# Reading an antibody interface through its substitutions

The starting design is an antibody Fv modelled against a Halobacterial output domain-containing protein from Dictyobacter.

Target sequence: MSTPSQAQLWLEKNQENPAIQFLSAWITETLQRPLESIENIEIVPDDPDTPAEIEFIVSFADGSSATQTVQVAD

Starting design: VH: QVQLQESGPGLVKPSQTLSLTCSFSGFSSSLKYTSMGWIRQPSGKGLEWLAHILPSGETYYNPSLKSRLTISKDTSKNQVSLKITSVTAADTAVYFCARIFNINYYLYSWGQGTLVTVSS VL: DIQMTQSTSSLSASVGDRVTITCRASQSIYLDLNWYQQKPGKAVKLLIYWASRLHSGVPSRFSGSGSGTDYTLTISSLQQEDFATYFCQQSDRKRLTFGQGTKLEIK

This is the structural model for those sequences.
């Protein structure tokens, strides 16, 4: 049993946020990756002055990464 | 370019209600996507979060002041407002509004601040 | 509630120095730490978000690091315009919490 990454713990803590629920579902359901495999999450807004969407860059223990864009509204 | 500007009364008497407005321009749809908040700073002191409002309209308040605070927004006017009831000298501060990023709640854009003095 | 502690309230340094400002959380905060600069007479400015990401327009001499409970803001070569007060902040959907601030004075 591995120690959860800080990124995994952050994701689990923030499940009340609809964008994080969407990201978690994308990781587990679309990518079919367990949350335990997450090493890092990078958060990149599309425009720092008027952000409308977020690019999430998720890195996994096997060295791979995937990117998902999530709308930050409603 | 997004510009935030606080507007307030300058001087308020004790026991009255302090009303603040944050106006912003350069975007018409940002309030649908952005959280907004109020922070204050008494002279020579640190920063104190007061309240914020999410794009959904959901509100959060500093528990130490919660019963006295009301935050609201008017998306048609691009305005966010804060009211503080029953003010005392302890409410004398510079008041800032700020834009808050929805995902991890950092304050990426701040107004210049407006001084409010509570004095009889 | 999470407490954010900046143990140094005031720090003096010379132009060209490497300066480190620390911030400690009362419990692990998972990279949810941001740094702000406040200069007299100016708006508060975001420097670093997500512990280490440099906000747009911030000079590259600023950097952030840390994990768990211990975080640092570093200025690699102090400039005269860096005279300011620096605040760390932990953010949460329900509550924002600031450290007490560290005033950086240039000798």
């Amino acid at each position: 049993m591995s120690t959860p990454s800080q990124a995994q713990l952050w994701l689990e803590k923030n499940q009340e946020n609809p964008a994080i629920q969407f990201l978690s579902a994308w990781i587990t359901e679309t990518l079919q990756r367990p949350l335990e495999s997450i090493e890092n999450i990078e958060i990149v807004p599309d425009d720092p002055d008027t952000p409308a969407e977020i690019e999430f860059i998720v890195s996994f223990a096997d060295g791979s990464s995937a990117t998902q864009t999530v709308q930050v509204a409603d | 370019q997004v510009q935030l500007q606080e507007s307030g009364p300058g001087l308020v008497k004790p026991s009255q209600t302090l009303s603040l407005t944050c106006s912003f321009s350069g975007f018409s749809s940002s309030l649908k996507y952005t959280s907004m908040g109020w922070i204050r700073q008494p002279s020579g002191k640190g920063l104190e979060w007061l309240a914020h409002i999410l794009p959904s309209g959901e509100t959060y308040y500093n528990p130490s002041l919660k019963s006295r605070l009301t935050i609201s927004k008017d998306t048609s006017k691009n305005q966010v407002s804060l009211k503080i009831t029953s003010v005392t000298a302890a409410d004398t501060a510079v008041y800032f509004c700020a834009r808050i990023f929805n995902i991890n709640y950092y304050l990426y854009s701040w107004g210049q601040g407006t001084l409010v003095t509570v004095s009889s | 509630d999470i407490q954010m502690t900046q143990s140094t309230s005031s720090l003096s340094a010379s132009v060209g120095d490497r300066v480190t400002i620390t911030c400690r959380a009362s419990q692990s905060i998972y990279l949810d730490l941001n740094w702000y600069q406040q200069k007299p007479g100016k708006a508060v400015k975001l420097l670093i978000y997500w512990a280490s990401r440099l906000h747009s327009g911030v000079p590259s001499r600023f950097s952030g690091s840390g994990s768990g409970t211990d975080y640092t803001l570093t200025i690699s070569s102090l400039q005269q315009e860096d005279f300011a007060t620096y605040f760390c902040q932990q953010s949460d959907r329900k509550r924002l919490t600031f450290g007490q601030g560290t005033k950086l004075e240039i000798k």

All structures here are computed, and every verdict on binding is a prediction drawn from a modelled interface, not a measurement. Binder residues carry HC (heavy chain) or LC (light chain), and unprefixed residues belong to the target. Numbering runs sequentially along each chain.

CDR-H3 supplies a hydrophobic core: HC Phe101 rests against Pro45, Pro51 and Ile54, and HC Ile103 against Ile54, Phe56 and Val72. LC Tyr30, LC Asp32 and LC Trp50 gather around the helical residue Trp10. Salt bridges join LC Arg53 to Glu42 and LC Lys94 to Glu16.

## 1. LC p.Asp92Trp

The CDR-L3 mutant LC p.Asp92Trp is predicted to bind much worse than the starting design, which remains the baseline. The aspartate only grazes Lys13, yet the tryptophan mutant cannot be placed reliably on the target. Added bulk or the loss of a negative charge near the lysine may be responsible.

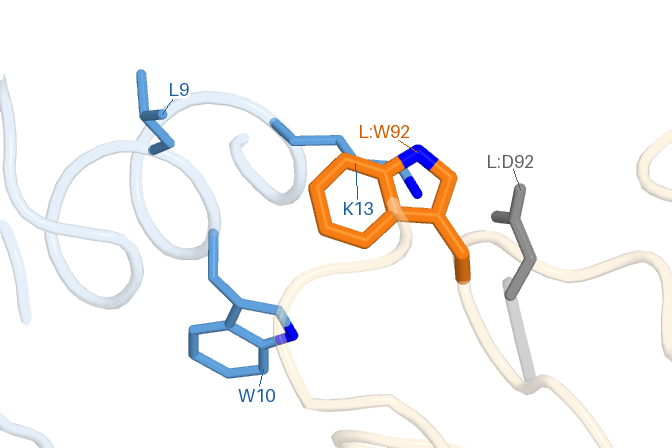
LC p.Asp92Trp is laid onto the earlier pose, with the old side chain gray, the new one orange, and target Leu9, Trp10 and Lys13 blue. Here and below, any dashes link polar atoms that lie close in one sampled model; the discussion ignores those that don't recur across predictions.

## 2. LC p.Tyr30Met, LC p.Trp50Ile and LC p.Arg93Gln

Together, LC p.Tyr30Met, LC p.Trp50Ile and LC p.Arg93Gln are predicted to be severely damaging, and none is kept. In the baseline, both aromatic rings lean on Trp10, LC Trp50 also touches Ile43 and hydrogen-bonds to the Ile41 backbone, and LC Arg93 lies against Glu16. The mutant has no trustworthy pose. Stripping the rings from around Trp10 is a plausible cause, but the substitutions cannot be separated.

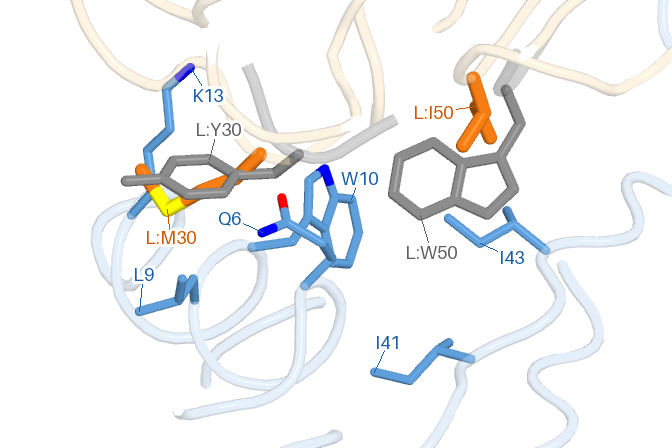
LC p.Tyr30Met and LC p.Trp50Ile are shown with target Gln6, Trp10, Ile41 and Ile43.

## 3. HC p.Tyr105Asn, HC p.Tyr108His and LC p.Arg93Asp

Combining HC p.Tyr105Asn, HC p.Tyr108His and LC p.Arg93Asp is computed to be unfavorable, so the baseline stands. The shorter HC Asn105 loses the hydrogen bond to Asn17, and LC Asp93 loses touch with Glu16. HC His108 trades contact with Asp49 and Pro51 for a hydrogen bond to the Pro48 backbone. The bond from LC Trp50 to Ile41 also disappears. Any of these losses could contribute.

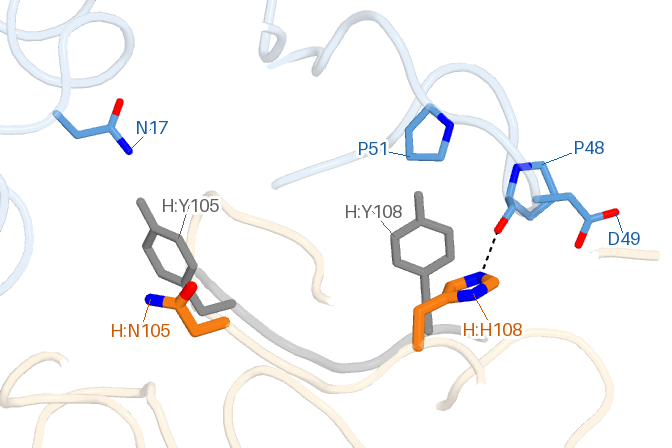
HC p.Tyr108His and HC p.Tyr105Asn appear with target Asn17, Pro48, Asp49 and Pro51.

## 4. LC p.His55Phe

In CDR-L2, LC p.His55Phe is predicted to be advantageous and enters the baseline. Histidine touches Pro48, whereas phenylalanine covers both Pro48 and Asp49. A larger, less polar ring probably suits this proline-rich loop. The gain comes even though HC Asn102 and HC Ile103 lose their contacts with Val72.

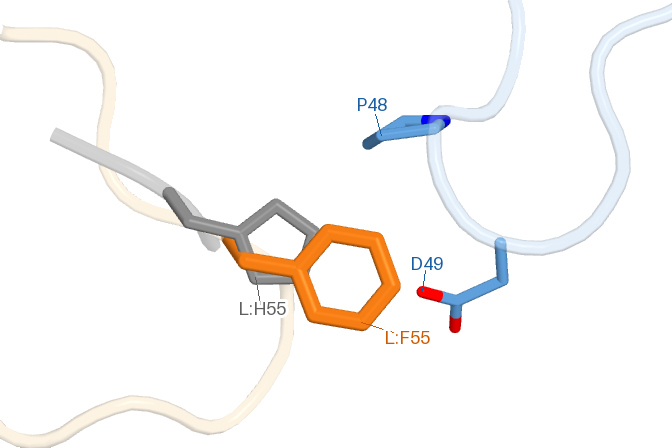
LC p.His55Phe is shown beside target Pro48 and Asp49.

## 5. HC p.Asn104Gln

The CDR-H3 mutant HC p.Asn104Gln is predicted to bind better and becomes the baseline. Asparagine scarcely reaches Ile43, on a target strand; glutamine lies against it and hydrogen-bonds to its backbone. The extra methylene seems to bring the same amide chemistry within range.

Elsewhere, HC Tyr33 meets Val72, HC Tyr106 meets Pro48, and LC Ser56 bonds to Asp47, while light-chain hydrogen bonds to Trp10, Ile41 and Ile43 are lost.

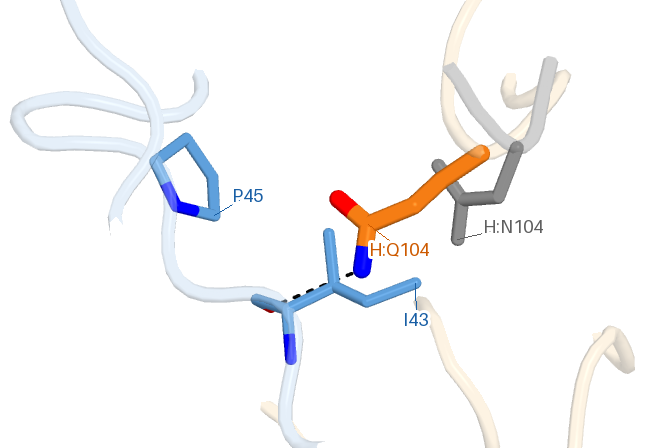
HC p.Asn104Gln is drawn with target Ile43 and Pro45.

## 6. HC p.Ser29Leu, LC p.Ser52Asn and LC p.Arg93Asp

The set of HC p.Ser29Leu, LC p.Ser52Asn and LC p.Arg93Asp is predicted to be tolerated, with no clear gain, and is not carried forward. The first two positions make no lasting target contact before or after. LC Arg93 has a salt bridge to Glu16 and a hydrogen bond to its backbone; aspartate instead puts a like charge nearby.

The pose shifts, however. New heavy-chain contacts with Asp49, Gln71 and Val72 may offset both the repulsion and the CDR-H3 contacts lost at Ile43, Pro48 and Pro51.

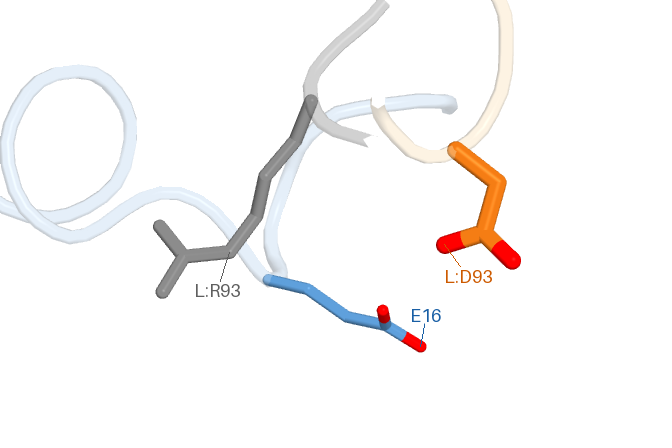
LC p.Arg93Asp is shown near target Glu16, with the old binder laid onto the new pose.

## 7. LC p.Asp92Tyr

LC p.Asp92Tyr is computed to be strongly unfavorable and is dropped. The baseline aspartate now sits against Lys13, while the tyrosine mutant yields no dependable pose. Both aromatic replacements here fare alike, suggesting a need for small size, negative charge or both.

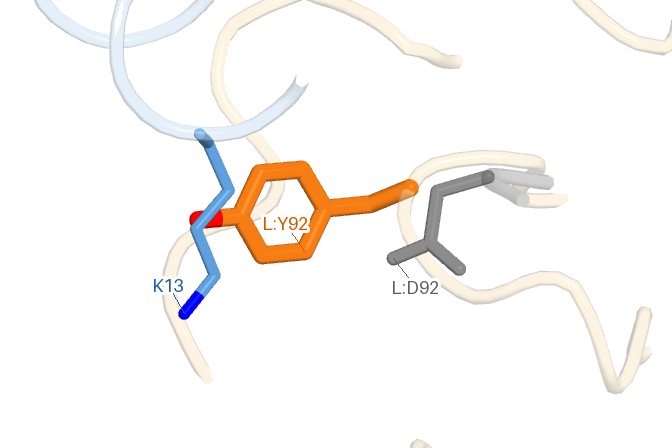
LC p.Asp92Tyr appears beside target Lys13.

## 8. HC p.Ser30Thr, HC p.Phe101Trp and LC p.Leu31Lys

The mutant carrying HC p.Ser30Thr, HC p.Phe101Trp and LC p.Leu31Lys is computed to be favorable, and all three substitutions join the baseline. HC Thr30, like the serine, only brushes Asp74. The broader ring of HC Trp101 keeps Pro51 and Ile54 and extends to Val72. Where LC Leu31 has no stable contact, lysine forms a salt bridge with Glu42 and hydrogen bonds to Asn40 and the Ile41 backbone.

HC Ile103 also gains Ala19, and the bonds from LC Asp32 to Trp10 and LC Trp50 to Ile41 return. Wider hydrophobic coverage and a complementary charge are both plausible contributors, but neither is tested alone.

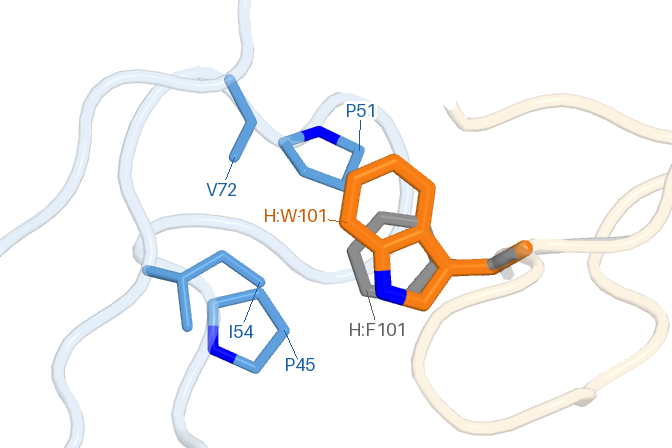
HC p.Phe101Trp is shown with target Pro45, Pro51, Ile54 and Val72.

## 9. HC p.Tyr108His

Alone, HC p.Tyr108His is predicted to be neutral, leaving the baseline unchanged. Tyrosine rests on Asp49, whereas histidine hydrogen-bonds to its backbone. LC Ser56 loses its own bond to that backbone, so the exchange may simply balance. This hints that the histidine is not the main problem in mutant 3, although the background differs.

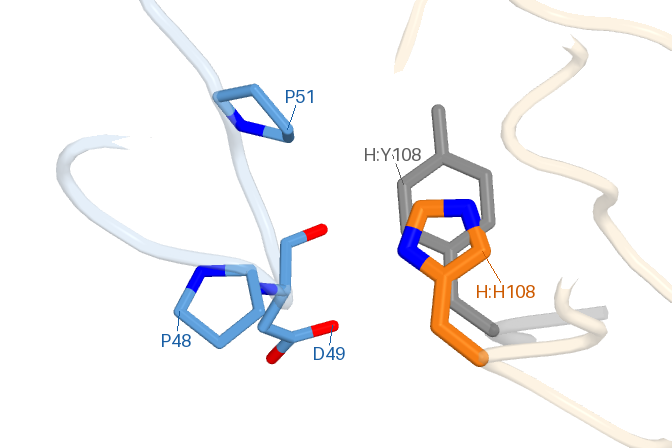
HC p.Tyr108His is drawn with target Pro48, Asp49 and Pro51.

## 10. HC p.Ile103Leu

With HC p.Ile103Leu, the design is predicted to bind worse, so isoleucine stays. HC Ile103 touches Ala19 and Ile54, and its backbone hydrogen-bonds to Asn17. Leucine reaches Ile20, Ile43, Ile54 and Phe56 but gives up Ala19 and the Asn17 bond. Light-chain bonds to the Ile41 and Asp49 backbones also vanish. Moving the side-chain branch may reseat the loop, buying hydrophobic contact at the expense of polar geometry.

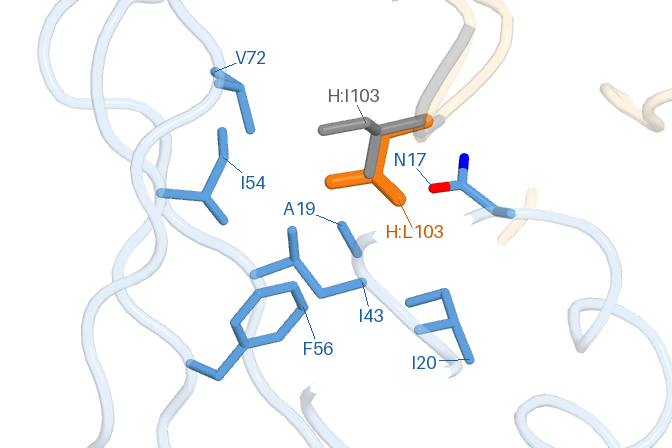
HC p.Ile103Leu appears among target Asn17, Ala19, Ile20, Ile43, Ile54, Phe56 and Val72.

## 11. LC p.Tyr49Phe

The framework substitution LC p.Tyr49Phe is predicted to be tolerated without benefit, and the baseline is retained. Either ring lies against Pro45 and Pro48, so the hydroxyl appears dispensable.

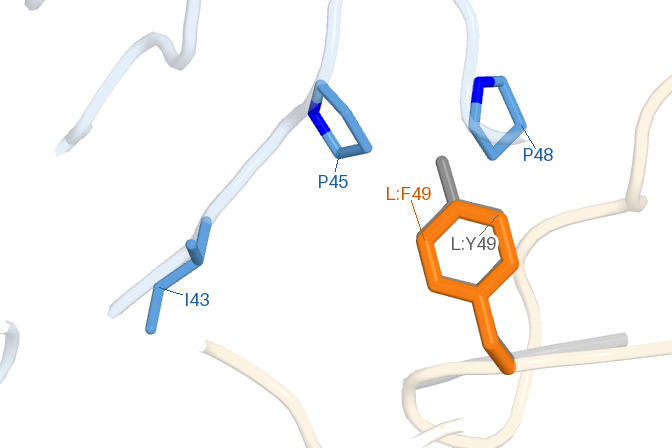
LC p.Tyr49Phe is shown with target Ile43, Pro45 and Pro48.

## 12. LC p.Tyr49Trp

At the same position, LC p.Tyr49Trp is predicted to be highly damaging and is discarded. Tryptophan keeps Pro45 but exchanges Pro48 for Ile43. The heavy chain responds too: HC Trp101 gains Ile43 and Pro45 but leaves Val72, HC Ile103 leaves Ala19, and HC Leu31 leaves Asp74. The site seems to fit a single ring, with the larger indole disturbing the wider interface.

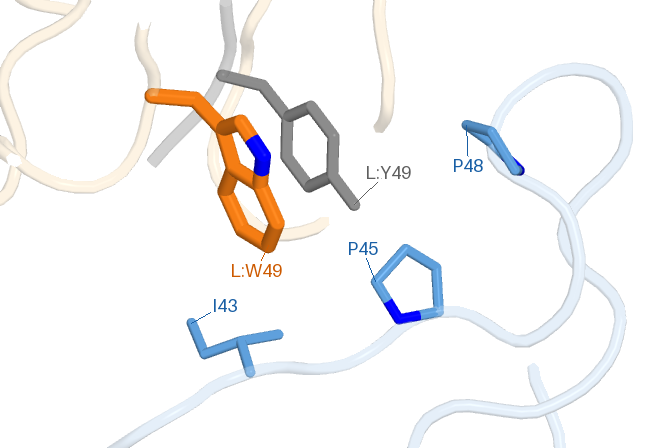
LC p.Tyr49Trp is shown with target Ile43, Pro45 and Pro48.

## 13. HC p.Asn102Gly

The mutant HC p.Asn102Gly is predicted to bind about as well as the baseline and is not adopted. This CDR-H3 position hydrogen-bonds to Asn17 through its backbone, and glycine preserves that bond, which probably explains why the side chain can go. LC Arg93 gains contact with Asn17, while LC Trp50 loses its bond to Ile41.

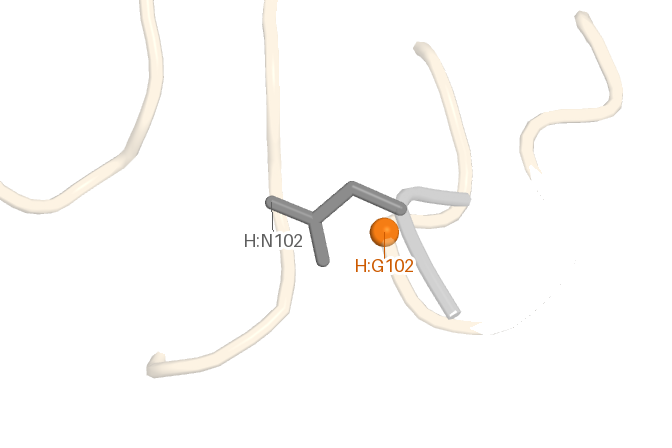
HC p.Asn102Gly is shown with no target residue near enough to draw.

## 14. HC p.Leu31Ile, HC p.Ile103Leu and LC p.Tyr49Phe

Together, HC p.Leu31Ile, HC p.Ile103Leu and LC p.Tyr49Phe are computed to be strongly unfavorable, and the baseline holds. HC Ile31 loses the leucine's contact with Asp74. HC Leu103 repeats the rearrangement of mutant 10, with the same hydrogen bonds lost, while LC Phe49 keeps both prolines. Losing Asp74 may compound the cost of HC Leu103, but HC p.Leu31Ile is not tested alone.

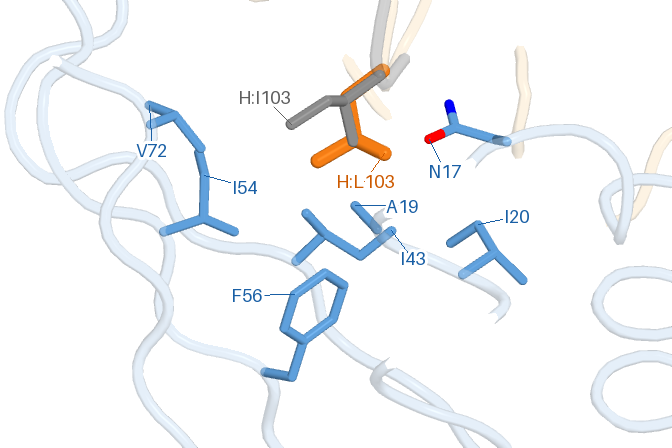
HC p.Ile103Leu is drawn with target Asn17, Ala19, Ile20, Ile43, Ile54, Phe56 and Val72.

## 15. HC p.Tyr108His, LC p.Asp32Thr and LC p.Tyr49Phe

Combining HC p.Tyr108His, LC p.Asp32Thr and LC p.Tyr49Phe is predicted to be advantageous, and all three are kept. HC His108 again replaces ring contact at Asp49 with a bond to its backbone, and LC Phe49 holds Pro45 and Pro48. LC Thr32 merely skims Trp10, which the aspartate both touches and hydrogen-bonds. The heavy chain gains contacts at Pro18, Ala19 and Ile43, while HC Ile103 leaves Ile54 and LC Trp50 loses bonds to Ile41 and Glu42.

The histidine and phenylalanine are each neutral alone, so the gain may come from the threonine or from the combination. The contacts do not clearly explain it.

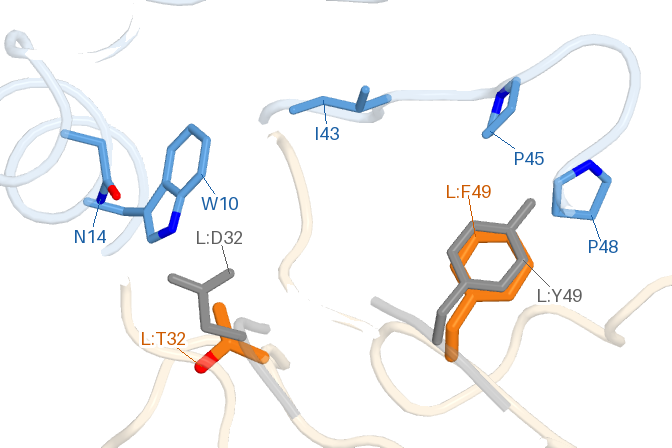
LC p.Tyr49Phe and LC p.Asp32Thr appear with target Trp10, Asn14, Ile43, Pro45 and Pro48.

## The resulting design

Mutant 15 is the best overall and is predicted to bind far better than the starting design, with a confidently modelled interface. Its HC carries p.Ser30Thr, p.Phe101Trp, p.Asn104Gln and p.Tyr108His, and its LC carries p.Leu31Lys, p.Asp32Thr, p.Tyr49Phe and p.His55Phe.

Final design: VH: QVQLQESGPGLVKPSQTLSLTCSFSGFSSTLKYTSMGWIRQPSGKGLEWLAHILPSGETYYNPSLKSRLTISKDTSKNQVSLKITSVTAADTAVYFCARIWNIQYYLHSWGQGTLVTVSS VL: DIQMTQSTSSLSASVGDRVTITCRASQSIYKTLNWYQQKPGKAVKLLIFWASRLFSGVPSRFSGSGSGTDYTLTISSLQQEDFATYFCQQSDRKRLTFGQGTKLEIK

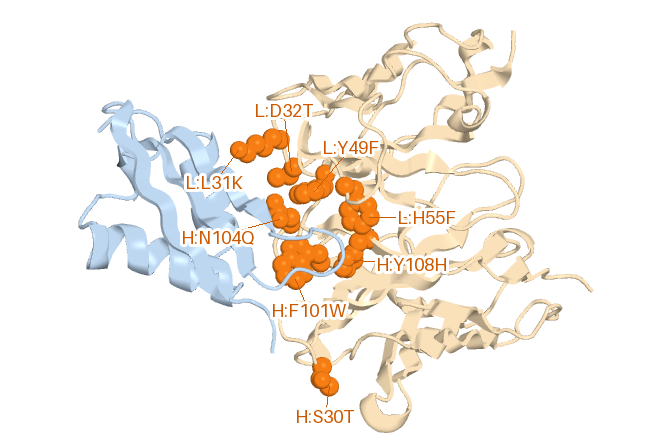
The whole final complex shows the target in pale blue and the binder in pale orange, with side chains that differ from the start as orange spheres.

## What this target wants

The predictions favor aromatic rings along the target's proline-rich stretch: a single ring at LC 49 against Pro45 and Pro48, and phenylalanine at LC 55 over Pro48 and Asp49. The best design also sets HC Trp101 against Pro51 and Val72 and keeps LC Tyr30 and LC Trp50 around Trp10, although the evidence for these comes from combined substitutions.

In CDR-H3, the predictions prefer isoleucine at HC 103 and a glutamine at HC 104 that reaches the Ile43 backbone. HC 102 and HC 108 are more permissive. The favored design pairs LC Lys31 and LC Arg53 with Glu42, HC Arg99 with Asp49, and LC Asp92 with Lys13; the pairing of LC Arg93 with Glu16 appears less essential.

The predictions argue against bulky aromatics at LC 92, tryptophan at LC 49, leucine at HC 103 and, less certainly, removing the rings that flank Trp10.